# An Antibody Fv Against an Actinomycete ATP-Binding Protein

Target, ATP-binding protein from Actinomycetes: MDIRIGVQNVAREVALETDASADEVTAQVTEALQNKSLLRLTGAKGETVLIPAEIIGYVELGKETSRPVGFAAGH

Starting antibody Fv, heavy then light chain, each numbered sequentially: VH: EVQLVESGGGLVQPGGSLRLSCAASGFITLGLFRHWVRQAPGKGLEWVASIFPLLGDTSYADSVKGRFTISADTSKNTAYLQMNSLRAEDTAVYYCARSYVDYGSGSSPSSRAMDYWGQGTLVTVSS VL: DIQMTQSPSSLSASVGDRVTITCRASQSISSYLAWYQQKPGKAPKLLIYSASSLQSGVPSRFSGSRSGTDFTLTISSLQPEDFATYYCQQYYSSTNTFGQGTKVEIK

Predicted complex (target, then binder):
């Protein structure tokens, strides 16, 4: 599943392909927001993305899979 | 690209109940507030209720507290308004809207401006 | 609740005119104010957010300003598609509040 993360005041999205389900990602985002902690996401290629909860603007959950992703330009 | 589609409006008698739905098209997006705003015939906009689904925070206008309940199902990209004990003054077009969250320097999430609106669903409360 | 007092309630203007609409908040709301346009039978459309920031896709003839608790929407040269009702809205508090609206009509 492809996910895109909008960071407040940053034009570029963080993009990641994950093996996690939509429910698992939703739970991770919810926990980070509740605890005001670090959102930790692990990509399908073993990459790790760390985002402080207070700068998350949005998290878009896609249905498409099987794309190499990194910190690419969005928008 | 984002469309919000309200449904569930109709004619209902005073004291009745109705449930409105607001389905958002496209991918599920986390970090959104969902809102209901109504407009009585020939009148201005009146905010009704808001929810931040990830944290469950809700707020209501005084005119609807205790009668209306806003809810959301993030997995269905849908927000709801349960309207109970309906009165003639609840007659309006009900719009749903969304807004991005803003954390600012505060400890609690807050709503930004409502950047996408649905086209509304008419609720008529009449005997 | 924060009350938003909008003026005028209506105005008549011609194409090409400069139009100014004002909105006053009953207390400080910082810059957490939006302006919306609504045409008959249509949903509202966001024009201005954060008091002065233009929403994407909105023509540059629209602008917003703030002086304390007084907020202004200006249309620099009125176009035929601008005849509509305009609303301000505060989003400083969780109990969002709209102004009563300003109808802009053809003279």
């Amino acid at each position: 599943m492809d996910i895109r993360i909008g960071v407040q005041n940053v034009a570029r999205e963080v993009a990641l392909e994950t093996d996690a389900s939509a429910d698992e990602v939703t739970a991770q985002v919810t926990e980070a927001l509740q605890n005001k902690s670090l959102l930790r996401l692990t990509g399908a290629k073993g990459e790790t993305v760390l985002i402080p909860a207070e700068i998350i603007g949005y998290v878009e959950l896609g249905k498409e899979t099987s794309r190499p992703v990194g910190f690419a330009a969005g928008h | 690209e984002v469309q919000l589609v309200e449904s569930g409006g109709g004619l209902v008698q005073p004291g009745g109940s109705l449930r409105l739905s607001c389905a958002a098209s496209g991918f599920i997006t986390l970090g959104l507030f969902r809102h209901w705003v109504r407009q009585a015939p020939g009148k201005g906009l009146e905010w009704v209720a808001s929810i931040f689904p990830l944290l469950g925070d809700t707020s209501y206008a005084d005119s609807v507290k205790g009668r209306f309940t806003i809810s959301a199902d993030t997995s269905k990209n849908t927000a709801y308004l349960q309207m109970n004990s309906l009165r003639a003054e609840d007659t309006a077009v009900y719009y749903c809207a969304r807004s991005y969250v803003d954390y600012g320097s505060g400890s609690s999430p807050s709503s930004r401006a409502m950047d996408y609106w649905g086209q509304g669903t008419l609720v008529t409360v009449s005997s | 609740d924060i009350q938003m007092t909008q003026s005028p309630s209506s105005l008549s203007a011609s194409v090409g005119d400069r139009v100014t609409i004002t909105c006053r908040a009953s207390q400080s709301i910082s810059s957490y104010l939006a302006w919306y346009q609504q045409k008959p039978g249509k949903a509202p459309k966001l024009l201005i957010y954060s008091a002065s920031s233009l929403q994407s896709g909105v023509p540059s003839r629209f602008s917003g300003s703030r002086s304390g608790t007084d907020f202004t929407l200006t249309i620099s040269s009125l176009q035929p598609e601008d005849f509509a009702t305009y609303y301000c809205q505060q989003y400083y508090s969780s109990t969002n509040t709209f102004g009563q609206g300003t109808k802009v009509e053809i003279k």

The structures here are computed, and every change in binding is a model's judgment of a predicted interface, not a measurement.

## Heavy F27→S + I28→V + L55→N

This triple variant ranks worse than the starting design, which serves as the first baseline and stays in place. In the baseline, heavy F27 and I28 sit in CDR-H1. F27 lies against target E60, L61 and G62, while I28 covers L61 and pairs with it backbone to backbone. Heavy L55, in CDR-H2, rests on target L33 and Q34. For the variant, the model finds no placement it trusts, so the new contacts cannot be read. Serine and asparagine are more polar than the residues they replace, which may suit the greasy L33 and L61 poorly, but the three mutations are not separated.

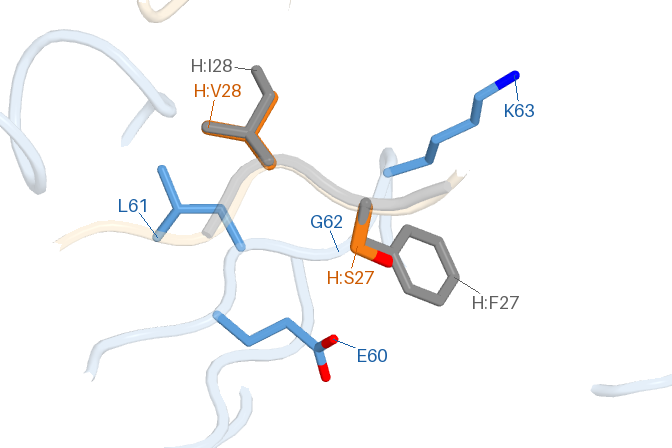
Heavy F27→S and I28→V near target E60, L61, G62 and K63, with the old side chains in gray, the new ones in orange and the target in blue. The close-ups each come from a single predicted structure, whose polar contacts are dashed; some don't hold up in repeat predictions, and the text doesn't count them.

## Heavy G31→Y

The single mutation G31→Y is predicted to be very harmful, and the baseline is unchanged. Heavy G31 is a CDR-H1 residue with no side chain beyond hydrogen, and it makes only a marginal contact with target G57. Tyrosine puts a large aromatic group at that spot, and the model no longer settles on a reliable pose. Since nothing else changes, the loss belongs to this mutation; the likely reason is that the loop has little room for such bulk.

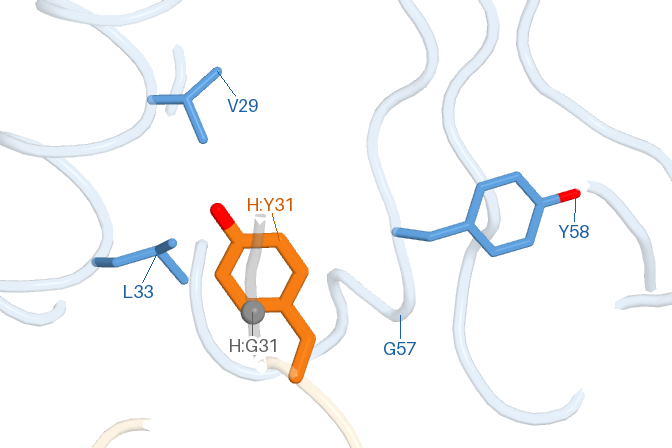
Heavy G31→Y, shown with target V29, L33, G57 and Y58.

## Heavy F27→P + L54→I

This pair ranks better, and both mutations carry forward into a new baseline. At position 27, proline keeps the contact with target E60 but gives up those with L61 and G62. In CDR-H2, heavy L54 touches target L33; isoleucine keeps that contact and adds T30. Isoleucine is as greasy as leucine but branches closer to the backbone, which may suit this helical patch. The gain cannot be divided between the two mutations, and the smaller footprint of P27 shows that contact area alone does not set the ranking.

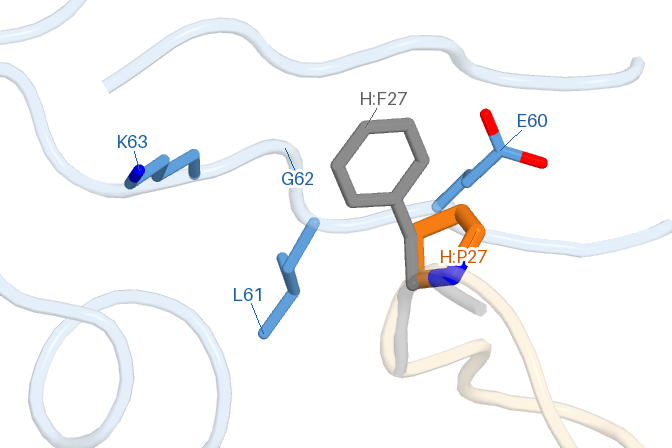
Heavy F27→P beside target E60, L61, G62 and K63.

## Heavy G31→V + Y100→H + V101→L

This variant ranks worse, so the baseline stands. Some of its contacts look richer: V31 now covers target I56, Y58 and V59, where G31 only grazed G57. In CDR-H3, however, Y100 had been resting on target Y58, and H100 merely brushes G57. V101 had packed against G57, while L101 makes only loose contact with Q8, L33, I56 and G57. Losing the larger aromatic ring at position 100 may cost more than V31 brings, though the three mutations arrive together and none can be blamed alone.

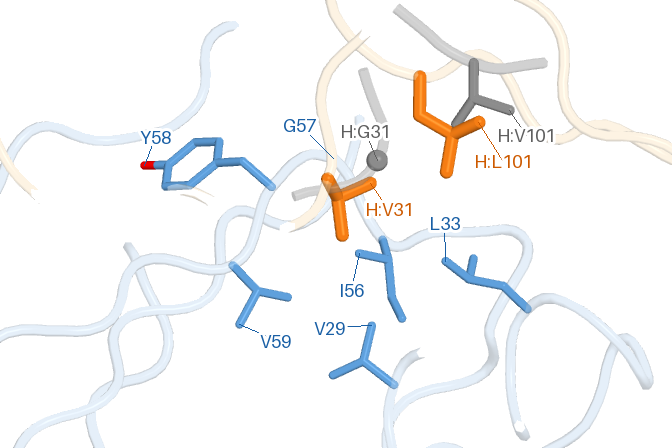
Heavy G31→V and V101→L, with target V29, L33, I56, G57, Y58 and V59.

## Heavy L30→F

The lone mutation L30→F is predicted to diminish binding severely, and it is not kept. Heavy L30, in CDR-H1, nestles among target T26, V29, V59 and L61, and its backbone pairs with that of V59. Phenylalanine is also hydrophobic, yet the model loses confidence in the whole arrangement. Greasiness is therefore not enough here; the bulkier, rigid ring probably does not fit where leucine does.

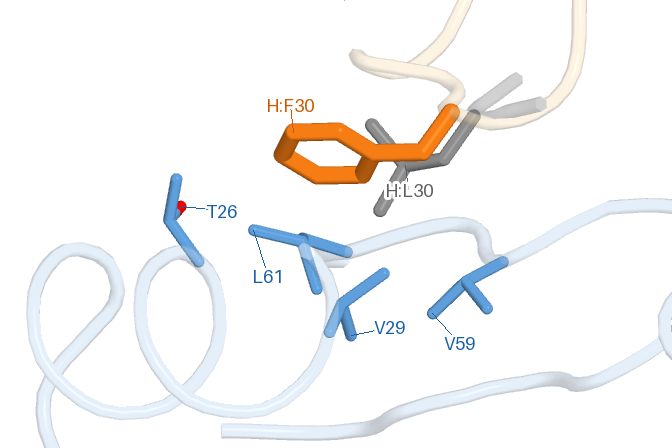
Heavy L30→F among target T26, V29, V59 and L61.

## Heavy G31→N + Y100→P + G104→S

This combination ranks far worse, and the baseline does not move. The side chain of N31 gains hydrogen bonds to the backbone of target I56 and G57. Meanwhile P100 has no lasting contact with the target, whereas Y100 rested on Y58. Position 104, in CDR-H3, has no steady contact before or after. The missing aromatic side chain at position 100 is a plausible cause, but the mutations are not tested apart. New hydrogen bonds, in any case, do not rescue this variant.

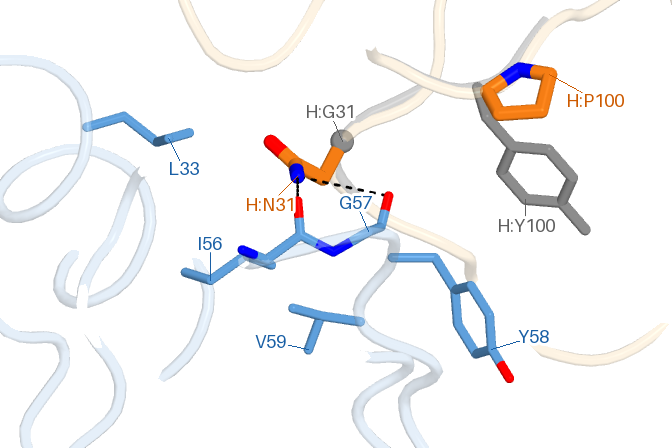
Heavy G31→N and Y100→P, with target L33, I56, G57, Y58 and V59.

## Heavy T29→W + L55→S + D102→Q

Here too the variant ranks far worse, leaving the baseline as it was. Heavy T29, in CDR-H1, touches target Y58 and E60; L55 covers L33 and Q34; D102, in CDR-H3, only skims Q8. With all three replaced, the model offers no pose worth reading. Tryptophan is much larger than threonine, and serine gives up leucine's greasy surface against L33. Either change could contribute, and the result does not say which.

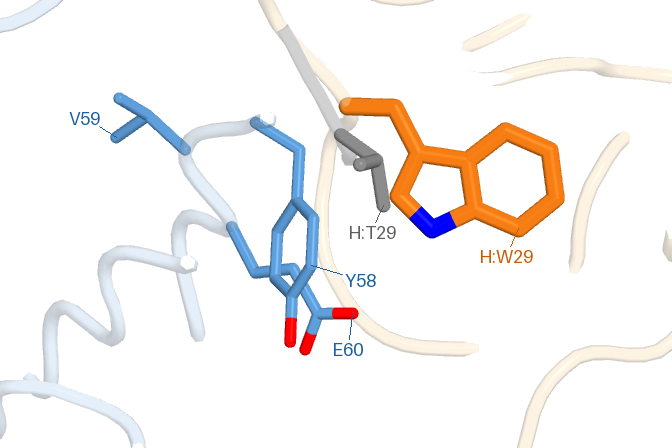
Heavy T29→W near target Y58, V59 and E60.

## Heavy I54→L + L55→F + Y103→H

This variant is predicted to be strongly harmful and is set aside. It returns position 54 to leucine, puts an aromatic ring at 55 and exchanges Y103 for histidine. In the baseline, I54 contacts target T30 and L33, L55 contacts L33 and Q34, and Y103 in CDR-H3 contacts L33 and E54. The variant's pose is too uncertain to compare, so the contacts do not explain which mutation matters.

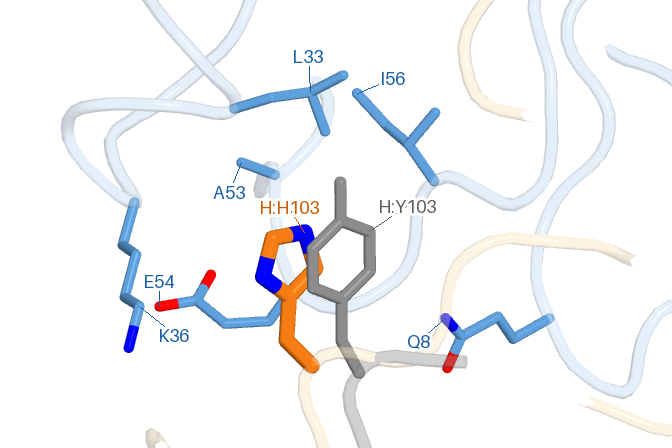
Heavy Y103→H near target Q8, L33, K36, A53, E54 and I56.

## Heavy P27→F + Light Q55→E

The variant ranks worse, and P27 stays in the baseline. Heavy F27 holds on to target E60 and adds G62 and K63, so it touches more of the target than proline does. Light Q55, in CDR-L2, has no steady contact either as glutamine or as glutamate. The contacts do not account for the drop. It does agree with the earlier exchange in the opposite direction, although both times another mutation came along.

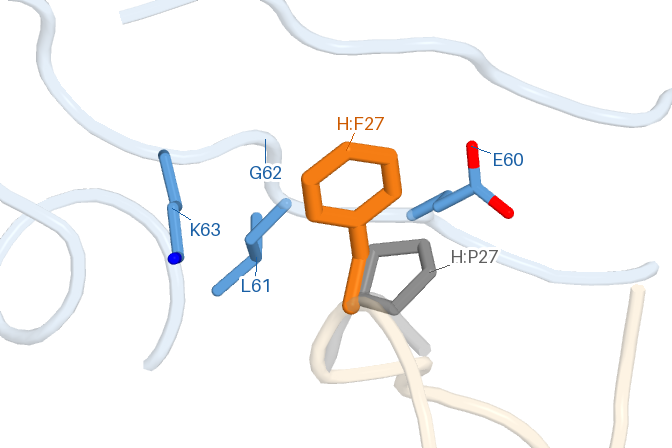
Heavy P27→F beside target E60, L61, G62 and K63.

## Heavy P27→V + D102→Y + Y103→F

This triple also ranks worse and is not adopted. V27 touches target E60 just as P27 does, and Y102 grazes Q8 just as D102 does. The visible difference is at position 103, where phenylalanine still covers L33 but no longer reaches E54. Removing tyrosine's polar hydroxyl may weaken that side of the contact, though the other two mutations could matter in ways the contacts do not show.

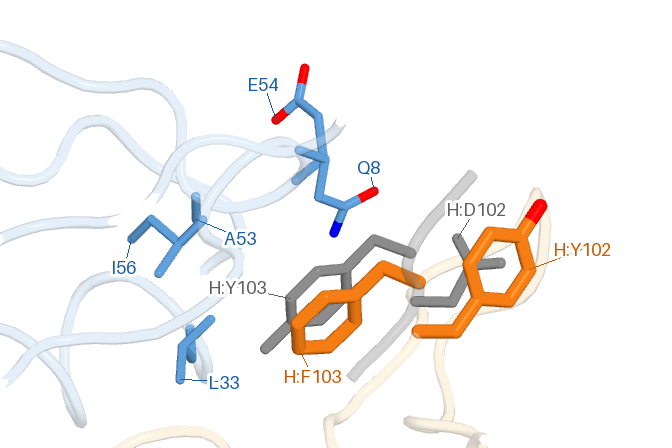
Heavy D102→Y and Y103→F, with target Q8, L33, A53, E54 and I56.

## Heavy I54→D + Y100→R + S107→L

The result is a far worse ranking, and the baseline holds. D54 keeps target L33 but loses T30. R100 still rests on Y58. In CDR-H3, the backbone of S107 hydrogen-bonds to K36, and L107 only skims that residue. A charged aspartate is a poor match for greasy L33, which may be part of the problem, alongside the lost hydrogen bond. The three effects remain entangled.

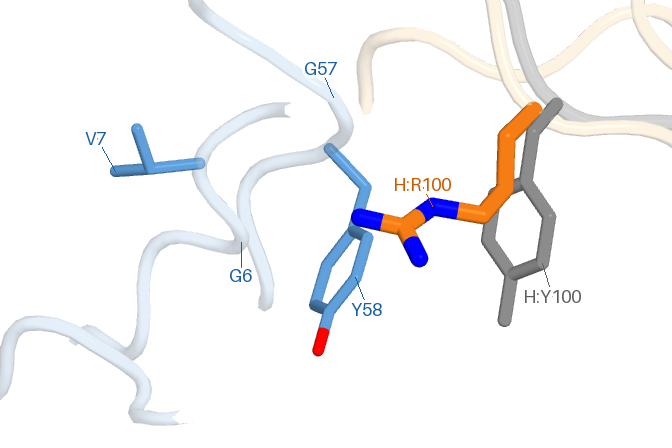
Heavy Y100→R near target G6, V7, G57 and Y58.

## Heavy L30→V

On its own, L30→V ranks worse, so leucine stays. Valine keeps the backbone pairing with target V59 and still packs against that residue, but it no longer reaches T26, V29 or L61. Elsewhere, heavy L32 gains Y58 and I54 gains V29, without making up the difference. Valine is probably too short to fill the space that leucine fills.

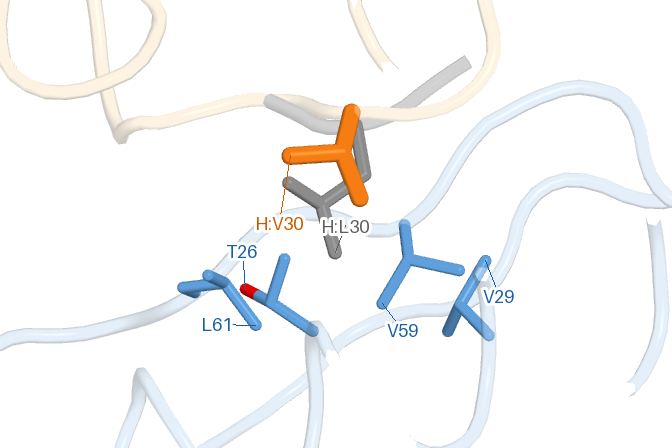
Heavy L30→V among target T26, V29, V59 and L61.

## Heavy Y103→R

This single mutation ranks better, and R103 joins the baseline. Y103 had contacted target L33 and E54. R103 leaves L33, keeps E54, and adds Q8 and I56, while its backbone hydrogen-bonds to Q8. Arginine's positive charge beside the negative E54 is a likely advantage.

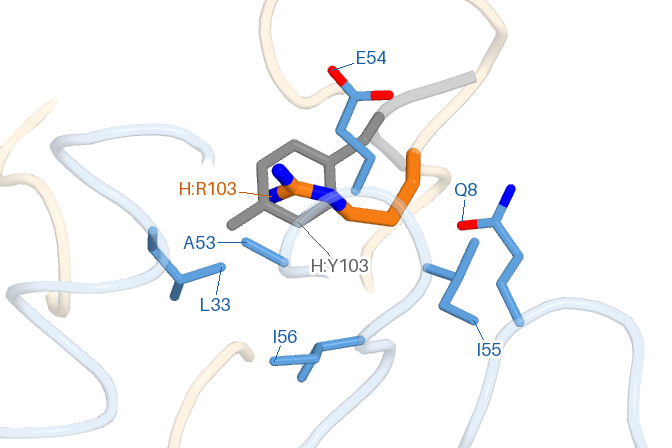
Heavy Y103→R with target Q8, L33, A53, E54, I55 and I56.

## Heavy T29→Q + L55→F

Added to the R103 baseline, this pair is predicted to be very harmful and is not kept. T29 had contacted target Y58 and E60, and L55 had covered L33 and Q34. With both replaced, the model has no dependable pose, so the contacts give no reason for the fall.

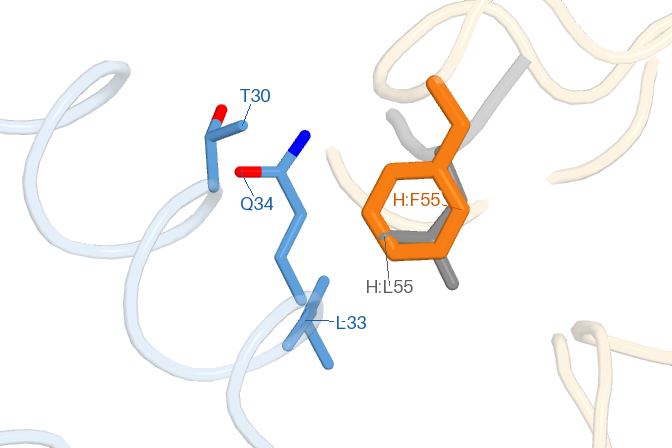
Heavy L55→F near target T30, L33 and Q34.

## Heavy T29→Q + L55→F + R103→I

This variant ranks better than the R103 baseline and replaces it. Q29 keeps target Y58 and E60 and adds a hydrogen bond to E60. F55 keeps L33 and Q34 and adds T30. I103 gives up Q8 and I56, stays on E54, and picks up K36 and A53. The surroundings shift as well: L32 reaches Y58, I54 reaches V29, and Y100 moves from Y58 to Q8, while L30 no longer packs on V59 and V101 leaves G57. The previous variant differs only at position 103, so with Q29 and F55 present, isoleucine is predicted to be much better than arginine. Its greasy side chain may suit A53.

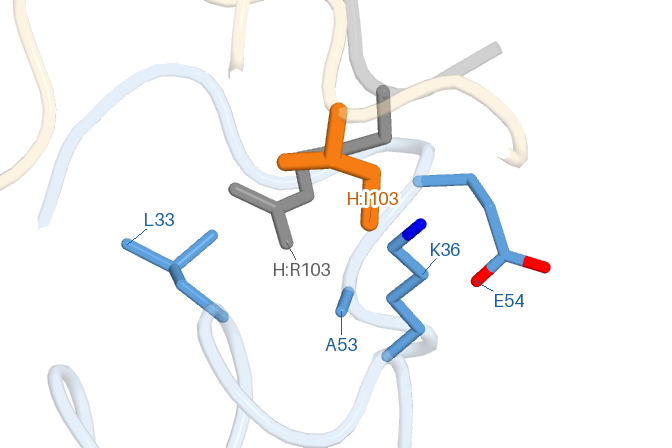
Heavy R103→I near target L33, K36, A53 and E54, with the old binder laid onto the new pose.

## The Final Design

The last variant is the overall best, and it ranks far better than the starting design, with a confidently predicted interface.

Final antibody Fv: VH: EVQLVESGGGLVQPGGSLRLSCAASGPIQLGLFRHWVRQAPGKGLEWVASIFPIFGDTSYADSVKGRFTISADTSKNTAYLQMNSLRAEDTAVYYCARSYVDIGSGSSPSSRAMDYWGQGTLVTVSS VL: DIQMTQSPSSLSASVGDRVTITCRASQSISSYLAWYQQKPGKAPKLLIYSASSLQSGVPSRFSGSRSGTDFTLTISSLQPEDFATYYCQQYYSSTNTFGQGTKVEIK

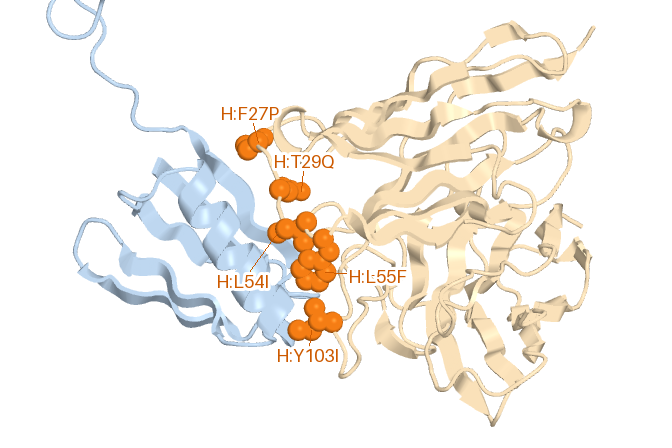
The whole final complex, with the target in pale blue, the binder in pale orange and the side chains that differ from the start as orange spheres.

## What This Target Wants from a Binder

The predictions favor a binder led by the heavy chain. In CDR-H1, position 30 wants leucine: valine and phenylalanine each fail alone. Position 31 is best left as glycine; tyrosine fails alone, while valine and asparagine fail only in company. P27 is favored over phenylalanine, valine and serine, always with other mutations present. I28 pairs with target L61 and is best kept, though its one replacement was never isolated.

In CDR-H2, position 54 favors isoleucine on T30 and L33, and aspartate looks risky. Position 55 wants a greasy side chain against L33, and serine and asparagine appear only in losing combinations. Phenylalanine works there with Q29 and I103, but not in the other settings tried.

In CDR-H3, Y100 is worth keeping, since histidine, proline and arginine all appear in losing combinations. Position 103 depends on its neighbors: arginine beats tyrosine in one setting, and isoleucine beats arginine in another. Backbone hydrogen bonds from G104, S105 and G106 to target K36, and from V101 to Q8, also support the final pose, so changes to this loop call for care. The light chain contributes little beyond Y49 against N9.

The broader lesson is that extra contacts do not guarantee a better ranking, and that a mutation should be judged together with its neighbors.